Biochemist: The target is a ribonuclease P protein component from Candidatus Kaiserbacteria, and the site mixes arginines and lysines with exposed hydrophobic strands. How does a binder satisfy both kinds of chemistry?

The target sequence is: MTRDVRLKRADVAAFGRPSKRFHGALFSLSVAPLPPVRQWAYACIVSKRVAGKATHRNRIKRRCREAARRSLKEFPPQKPAALVFRAKEAAGEATFADIDADVRALVDKIARTGYNLSQ

The starting binder, a 92-residue minibinder, is: EEVIEIDVDDLIDEDEEIDADKAFEKVKREIKKKLSKIKKGKKLYLIIFVDGDNFGSEEKLEKFLKKLEKFVEELEKEFGDKLEVYIFLIDQ

Co-folded model of the target and the binder:
């Protein structure tokens, strides 16, 4: 029996509509519902406009992922959520401490106020 | 239960230009690598994040997605009810 791939594509379409974004100084955060397989899943996106070299983009991604992992553990979302952090151009020159603080603030805000899916 | 997360943007983000076929082969290789580490009999969730910006054109993205969809169908045949796949296409 073939799995319901269309349901997964419907989830992709819904996620691709920016119904709610949260903005920090260095990142924006888009949130979508996640099946209750786990409480969260996340991705960190850094475009070439933010950093021209892949090694630099990878450094930003690693810092963002680590900050997200720690922050989500401390401030888990109220409902299962897929989270996408997208670096703004300012992130290209940010320290790890700046990235950590920005990501943490975004995650904390989601945990405290919810996201558009609960509305 | 086991969850595998694949960030396609992370896998294909290189200084060299990459085409859809090479991007897909990298993703396929990583998925198979992670699948080989999963214990038999466990329910498995495969979560794939795709950012279209890395492909440079809508045509390249569509080619990649077609290859990915075909591969997912093959995985679903292989794993049956033990596998659920979720593809998140980011920033449309």
């Amino acid at each position: 029996m073939t799995r319901d791939v269309r349901l997964k594509r419907a989830d992709v379409a819904a996620f691709g509509r920016p119904s709610k974004r949260f903005h920090g100084a260095l990142f924006s955060l888009s949130v979508a519902p996640l099946p209750p397989v786990r409480q969260w899943a996340y991705a960190c996106i850094v475009s070439k406009r933010v950093a021209g070299k892949a090694t630099h983009r990878n450094r930003i991604k690693r810092r963002c992922r680590e900050a997200a992992r720690r922050s989500l553990k401390e401030f888990p979302p109220q409902k299962p959520a897929a989270l996408v952090f997208r670096a703004k151009e300012a992130a290209g020159e940010a320290t790890f401490a700046d990235i950590d603080a920005d990501v943490r603030a975004l995650v904390d805000k989601i945990a405290r106020t919810g996201y558009n899916l609960s509305q | 239960e086991e969850v595998i997360e694949i960030d396609v943007d992370d896998l294909i983000d290189e200084d060299e230009e990459i085409d859809a076929d090479k991007a897909f082969e990298k993703v396929k290789r990583e998925i198979k690598k992670k699948l080989s580490k999963i214990k038999k009999g466990k329910k498995l969730y495969l979560i794939i994040f795709v950012d279209g910006d890395n492909f440079g054109s809508e045509e390249k993205l569509e080619k990649f997605l077609k290859k990915l969809e075909k591969f997912v169908e093959e995985l679903e045949k292989e794993f049956g009810d033990k596998l659920e796949v979720y593809i998140f296409l980011i920033d449309q």

Structural biologist: Every structure and outcome here is a computational prediction, with no assay behind it. The starting binder lays its strands against the target's, while its acidic residues meet the target's Arg38, Arg57, Lys61, Arg65 and Arg86. It is our first lead.

Biochemist: What does E76I+F88M do?

Structural biologist: It is predicted to be tolerated. In the binder's third helix, Ile76 finds target Val5, where glutamate had no lasting partner. In its third strand, Met88 keeps phenylalanine's contacts with target Phe15 and Ala82 but loses Leu34. Gain and loss may cancel, and the lead stays.

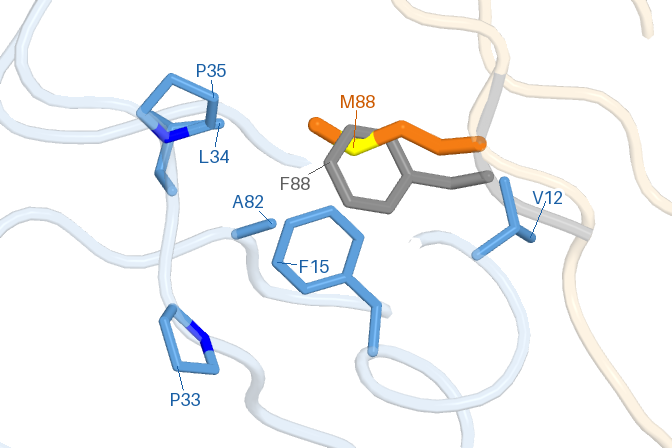
F88M near target Phe15, Leu34 and Ala82, with the old side chain gray, the new one orange and target residues blue. Each close-up shows one of several predicted models, with close polar atoms joined by dashes; the text counts only contacts that most of the models share.

Biochemist: And D15Y+F49A?

Structural biologist: Predicted affinity falls. Binder Asp15, in a loop, hydrogen-bonded to the backbone of target Ala54, while Phe49, in the second strand, covered target Ala41, Tyr42, Ala43, Ala82 and Val84. The mutant has no reliable pose. Alanine probably leaves that hydrophobic patch bare, though either substitution could be responsible.

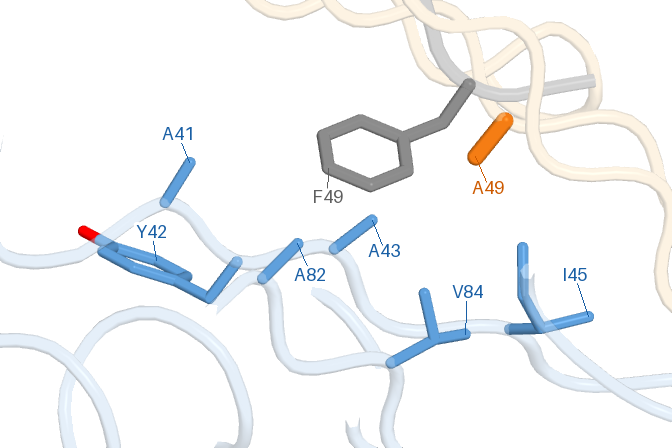
F49A beside target Ala41, Tyr42, Ala43, Ala82 and Val84.

Biochemist: How about F88M+L89N, neighbors in the third strand?

Structural biologist: The pair is predicted to be damaging, and its placement is uncertain. Binder Leu89 rested against target Val12. Since Met88 was tolerated in other company, I suspect the polar asparagine suits this nonpolar spot poorly.

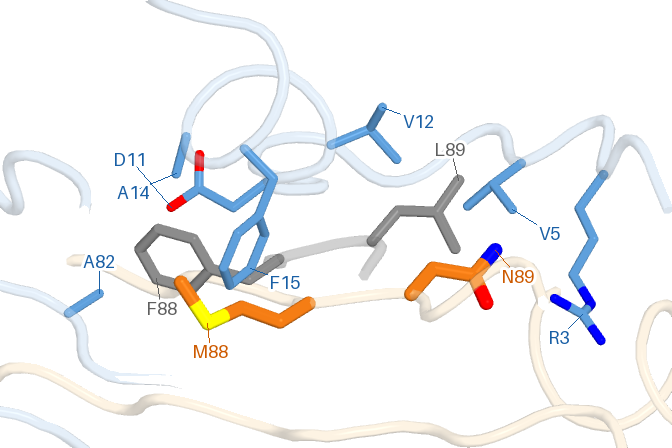
F88M+L89N with target Val12, Ala14, Phe15 and Ala82.

Biochemist: What happens with E5D+D9E+Y45N+D91N?

Structural biologist: Predicted affinity is essentially unchanged. Binder Asp5 keeps the salt bridge to target Arg38 but loses Ala41. Binder Glu9 only grazes target Ile45 and Lys61, where aspartate had a nonpolar contact and a salt bridge, respectively. Binder Asn45 touches target Val37 as tyrosine did, and position 91 stays peripheral. A new bridge from binder Asp7 to target Arg65 may compensate.

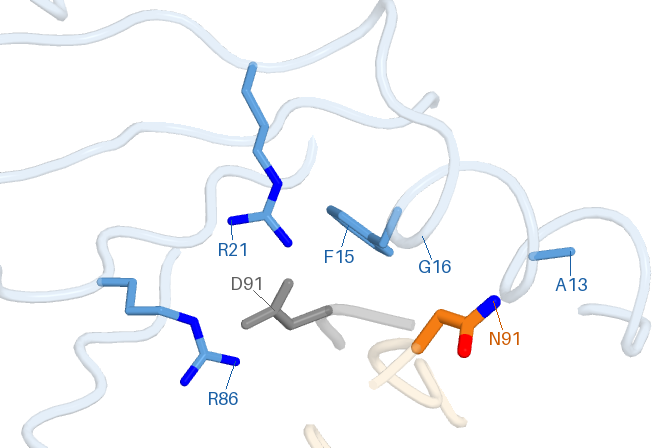
D91N near target Phe15, Gly16, Arg21 and Arg86.

Biochemist: And D9S+Y45Q+E76R+Q92E?

Structural biologist: This is predicted to be tolerated, although an unreliable pose makes that doubtful. Serine cannot form binder Asp9's salt bridge, glutamine removes the ring beside target Val37, and binder positions 76 and 92 had no stable partners. I cannot say what replaces those contacts. We keep the starting design.

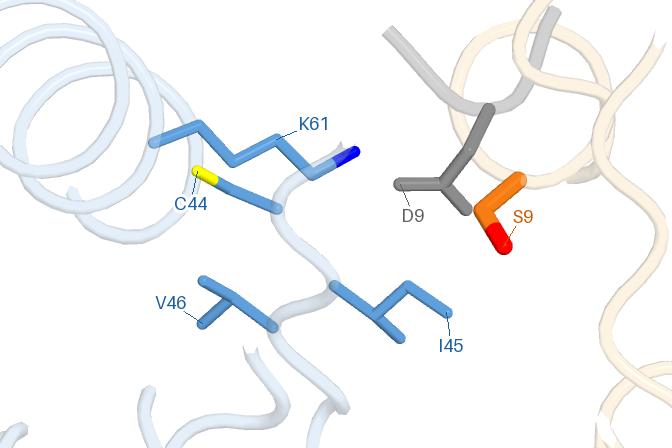
D9S beside target Cys44, Ile45, Val46 and Lys61.

Biochemist: What about V3T+I6F+D19E+K66E?

Structural biologist: Predicted affinity falls. Of these binder residues, only Val3 in the first strand had a steady contact, against target Arg38. The mutant cannot be placed with confidence, so the contacts leave the loss unexplained.

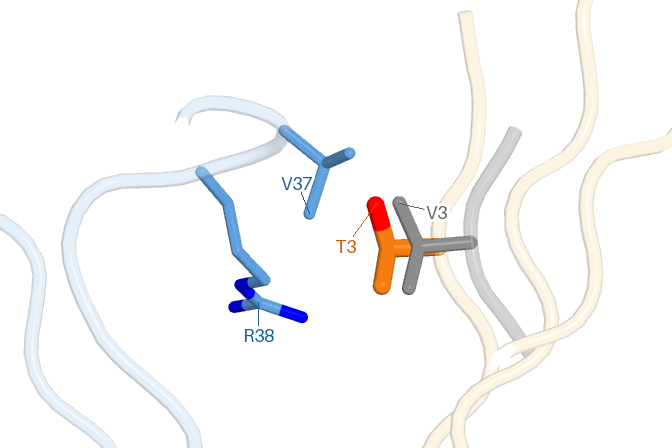
V3T next to target Val37 and Arg38.

Biochemist: How does D9Q+E14G+E69I+D91L fare?

Structural biologist: It is predicted to be advantageous and becomes the current lead. Binder Gln9, in the first helix, gives up the salt bridge but lies against target Ile45 and Lys61 and hydrogen-bonds to Val46's backbone. Binder Gly14 stays marginal, and Ile69 has no regular partner.

Binder Leu91, unlike the aspartate, pairs backbone to backbone with target Phe15, while binder Ile87 and Leu89 do so with target Ala13. That strand pairing plausibly outweighs the lost contacts at binder Glu5 and Asp15, but no single substitution can take the credit.

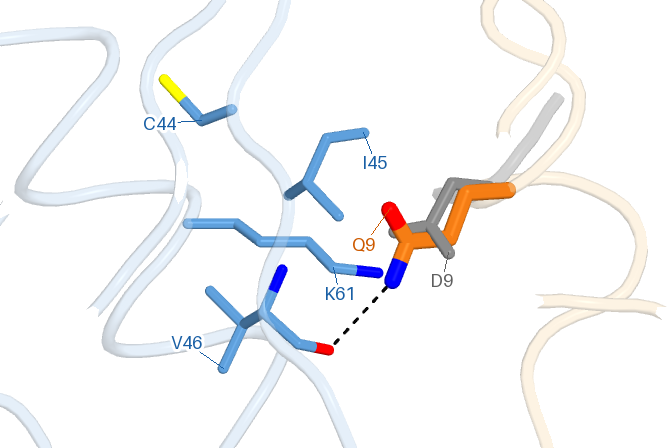
D9Q with target Cys44, Ile45, Val46 and Lys61.

Biochemist: On that background, what does V3T+D51A do?

Structural biologist: Predicted affinity rises, and this is now the current lead. Binder Thr3 sits against target Arg38 as valine did, so threonine is acceptable here despite the earlier mutant. Binder Ala51, in the second strand, draws back from target Ile45; removing a carboxylate beside that hydrophobic residue may help. Binder Gln9 switches its hydrogen bond to target Cys44's backbone, and binder Asp15 regains target Ala54.

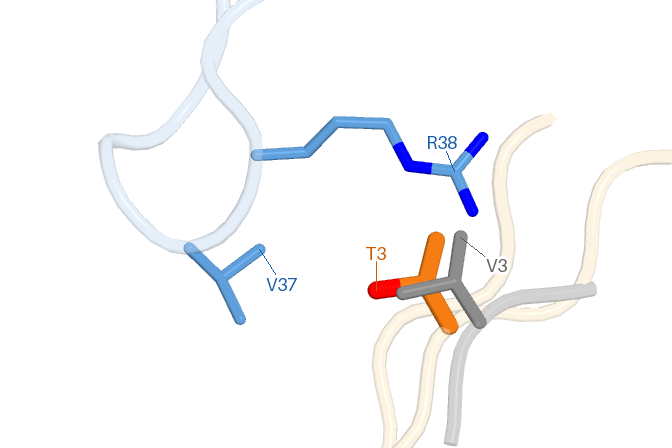
V3T beside target Val37 and Arg38.

Biochemist: And E5M+D53E?

Structural biologist: That is predicted to be damaging. Binder Met5 touches target Arg38 and Ala41 but cannot make glutamate's salt bridge, while loop position 53 remains marginal. The bridge from binder Asp7 to target Arg65 also goes. Nonpolar contact seems a poor exchange for a polar partner to Arg38.

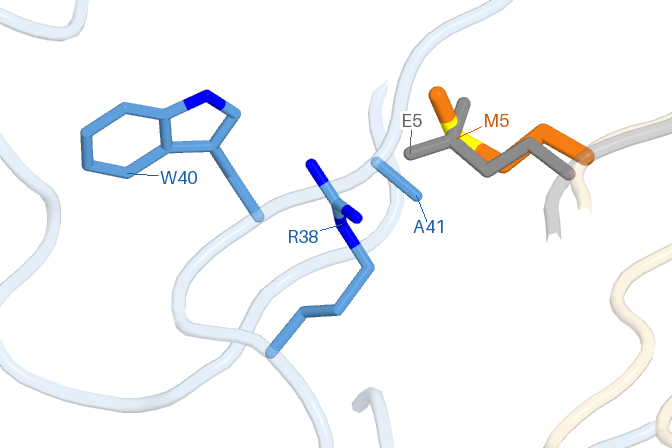
E5M near target Arg38, Trp40 and Ala41.

Biochemist: What comes of Q9F+D10E+L65M+V85I?

Structural biologist: Predicted affinity falls sharply. Binder Phe9 lies on target Ile45, Val46 and Lys61, but its ring cannot make glutamine's hydrogen bonds to Cys44 and Lys61. Binder Glu10 preserves the bridge to target Arg65, while Met65 and Ile85 have no lasting target contact. The binder's loop also loses bonds to target Ala54 and Arg57. Bulk at position 9 is my suspect, though it is not isolated.

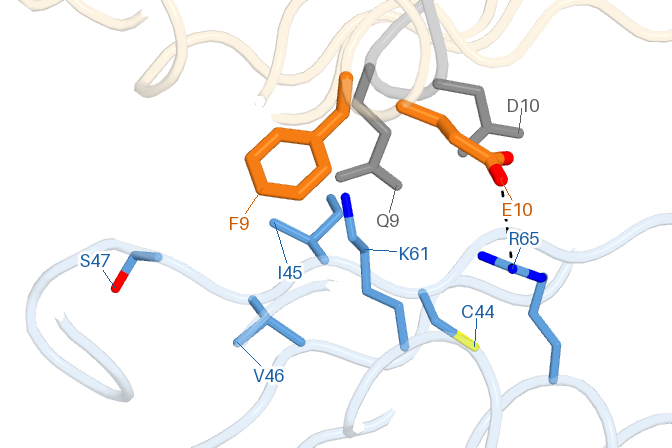
Q9F+D10E with target Cys44, Ile45, Val46, Lys61 and Arg65.

Biochemist: And E5M+K70N?

Structural biologist: It is predicted to be severely damaging. Binder Met5 again trades the bridge to target Arg38 for nonpolar contact, and helix position 70 has no steady partner either way. The recurrence points toward methionine, but the contacts do not explain the larger loss.

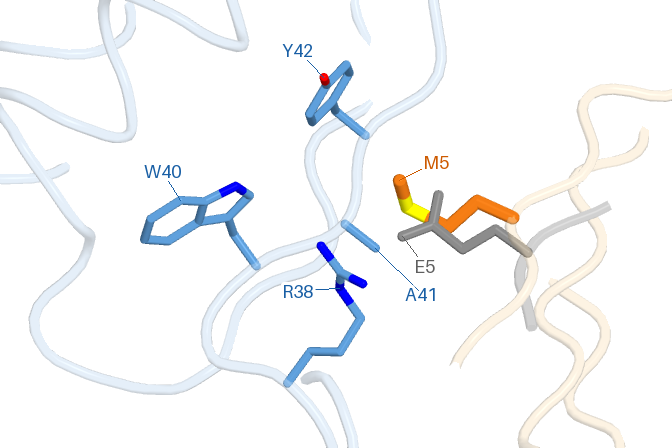
E5M beside target Arg38, Trp40, Ala41 and Tyr42.

Biochemist: What about D13N+E17P, in the loop after the first helix?

Structural biologist: Predicted affinity falls a long way. Binder Asp13 bridged target Arg57 and Lys61, whereas neutral asparagine holds neither. Binder Glu17 only brushed target Lys48, and proline loses even that. Neighboring loop hydrogen bonds vanish too, so lost charge and a stiffer backbone could both contribute.

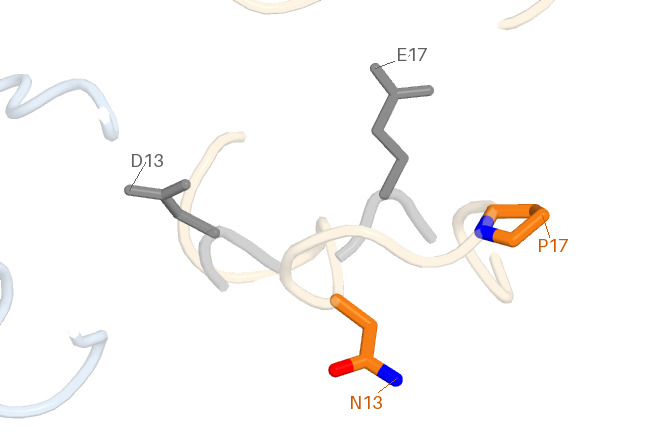
D13N+E17P, with the old binder laid onto the new pose and no target residue close enough to draw.

Biochemist: How does E76R+Y86L+F88I+L89D turn out?

Structural biologist: The set is predicted to be very damaging. Binder Arg76 loses glutamate's bridge to target Arg9. Binder Leu86 keeps target Pro35 and swaps Asp11 for Phe15, while binder Ile88 loses target Ala13 and Leu34. Binder Asp89 drops the backbone pairing with target Ala13 and Phe15 and brings like charge near target Asp4. Disrupting this strand probably costs heavily.

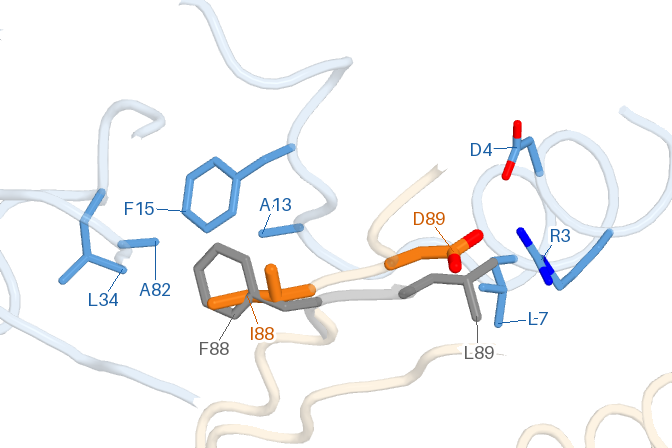
F88I+L89D near target Asp4, Leu7, Ala13, Phe15, Leu34 and Ala82.

Biochemist: And E1Y+E5Q, at the amino terminus?

Structural biologist: Predicted affinity rises, making this the current lead. Binder Tyr1 rests on target Val37 and hydrogen-bonds to its backbone, where glutamate hardly reached. Binder Gln5 replaces the salt bridge with hydrogen bonds to target Arg38 and Tyr42's backbone, and binder Thr3 now bonds to Arg38 too, although binder Gln9 loses its bond to target Cys44. Position 5 may need hydrogen bonding more than charge, which would fit the methionine results.

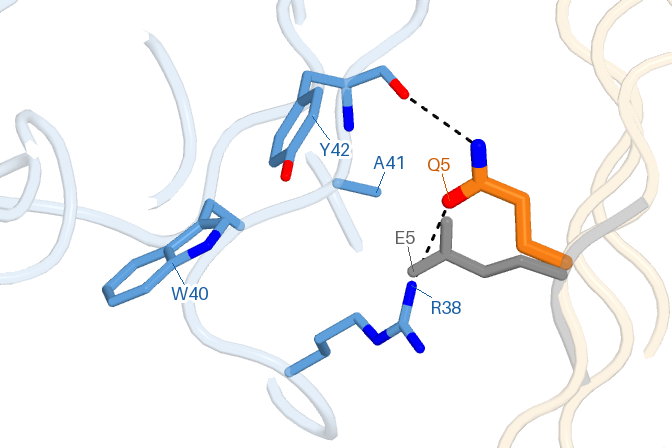
E5Q with target Arg38, Trp40, Ala41 and Tyr42.

Biochemist: What does F49M+Q92L do?

Structural biologist: Predicted affinity falls steeply, and no dependable pose emerges. Binder Phe49 covered target Ala41, Tyr42, Ala43 and Val84, while terminal Gln92 only skimmed target Arg21. Together with the alanine mutant, this suggests the patch prefers a broad, rigid ring, though neither substitution at 49 came alone.

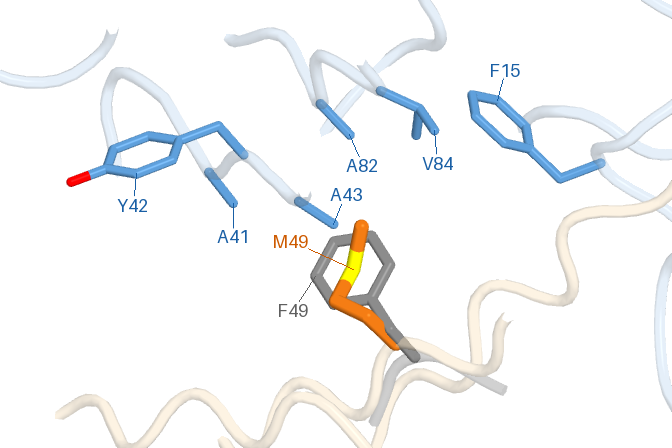
F49M beside target Ala41, Tyr42, Ala43 and Val84.

Biochemist: And D13Q+E62F?

Structural biologist: It is predicted to be strongly damaging. Binder Gln13 hydrogen-bonds to target Asn58 and Lys61 but forfeits the salt bridges to Arg57 and Lys61. In the binder's third helix, Phe62 loses glutamate's contact with target Val5. Both neutral amides at 13 accompany large losses, so charge probably matters there.

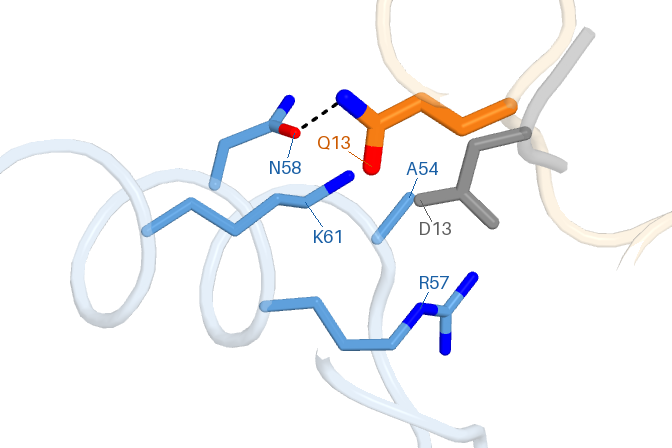
D13Q near target Arg57, Asn58 and Lys61.

Biochemist: How about Q5H+E16D+E58Q+L65M?

Structural biologist: Predicted affinity falls markedly. Binder His5 scarcely meets target Arg38, losing glutamine's hydrogen bonds to it and to Tyr42. Binder Asp16 loses a faint contact with target Lys48, binder Gln58 leaves target Met1, and binder Met65 settles against target Leu7. Histidine may have the wrong geometry, but the pose also shifts, which blurs the cause.

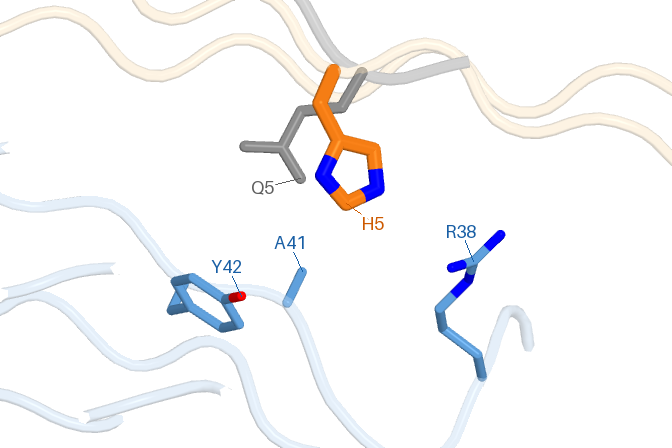
Q5H with target Arg38, Ala41 and Tyr42.

Biochemist: Which design is best overall?

Structural biologist: The current lead, carrying E1Y+V3T+E5Q+D9Q+E14G+D51A+E69I+D91L. Its predicted affinity is far above the start's, and its interface is modelled with confidence.

Its sequence is: YETIQIDVQDLIDGDEEIDADKAFEKVKREIKKKLSKIKKGKKLYLIIFVAGDNFGSEEKLEKFLKKLIKFVEELEKEFGDKLEVYIFLILQ

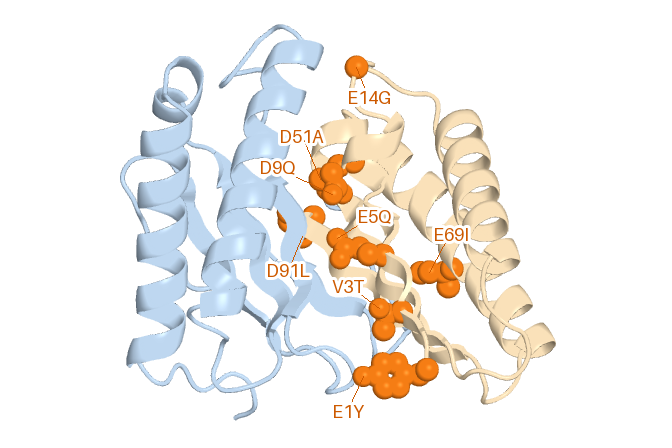
The final complex, with the target pale blue, the binder pale orange and side chains that differ from the start as orange spheres.

Biochemist: So what does this target want from a binder?

Structural biologist: The predictions favor a hydrophobic third strand, binder Ile87 through Leu91, pairing with the backbone of target Ala13 and Phe15. Within it, Phe88 meets target Phe15, Leu34 and Ala82, and Ile90 meets target Ile45 and Val84. Alongside, they favor an aromatic ring at binder 49 over target Ala41 to Ala43.

They favor carboxylates at binder 10 and 13, facing target Arg57, Lys61 and Arg65. Elsewhere neutral side chains serve: binder Tyr1 at target Val37, Thr3 and Gln5 hydrogen-bonding to target Arg38, and Gln9 and a small Ala51 near target Ile45.

Since these substitutions came in groups, the warnings are inferences. The predictions argue against neutralizing binder 13, removing the ring at 49, adding one at 9, putting methionine or histidine at 5, and placing a polar or acidic side chain at 89.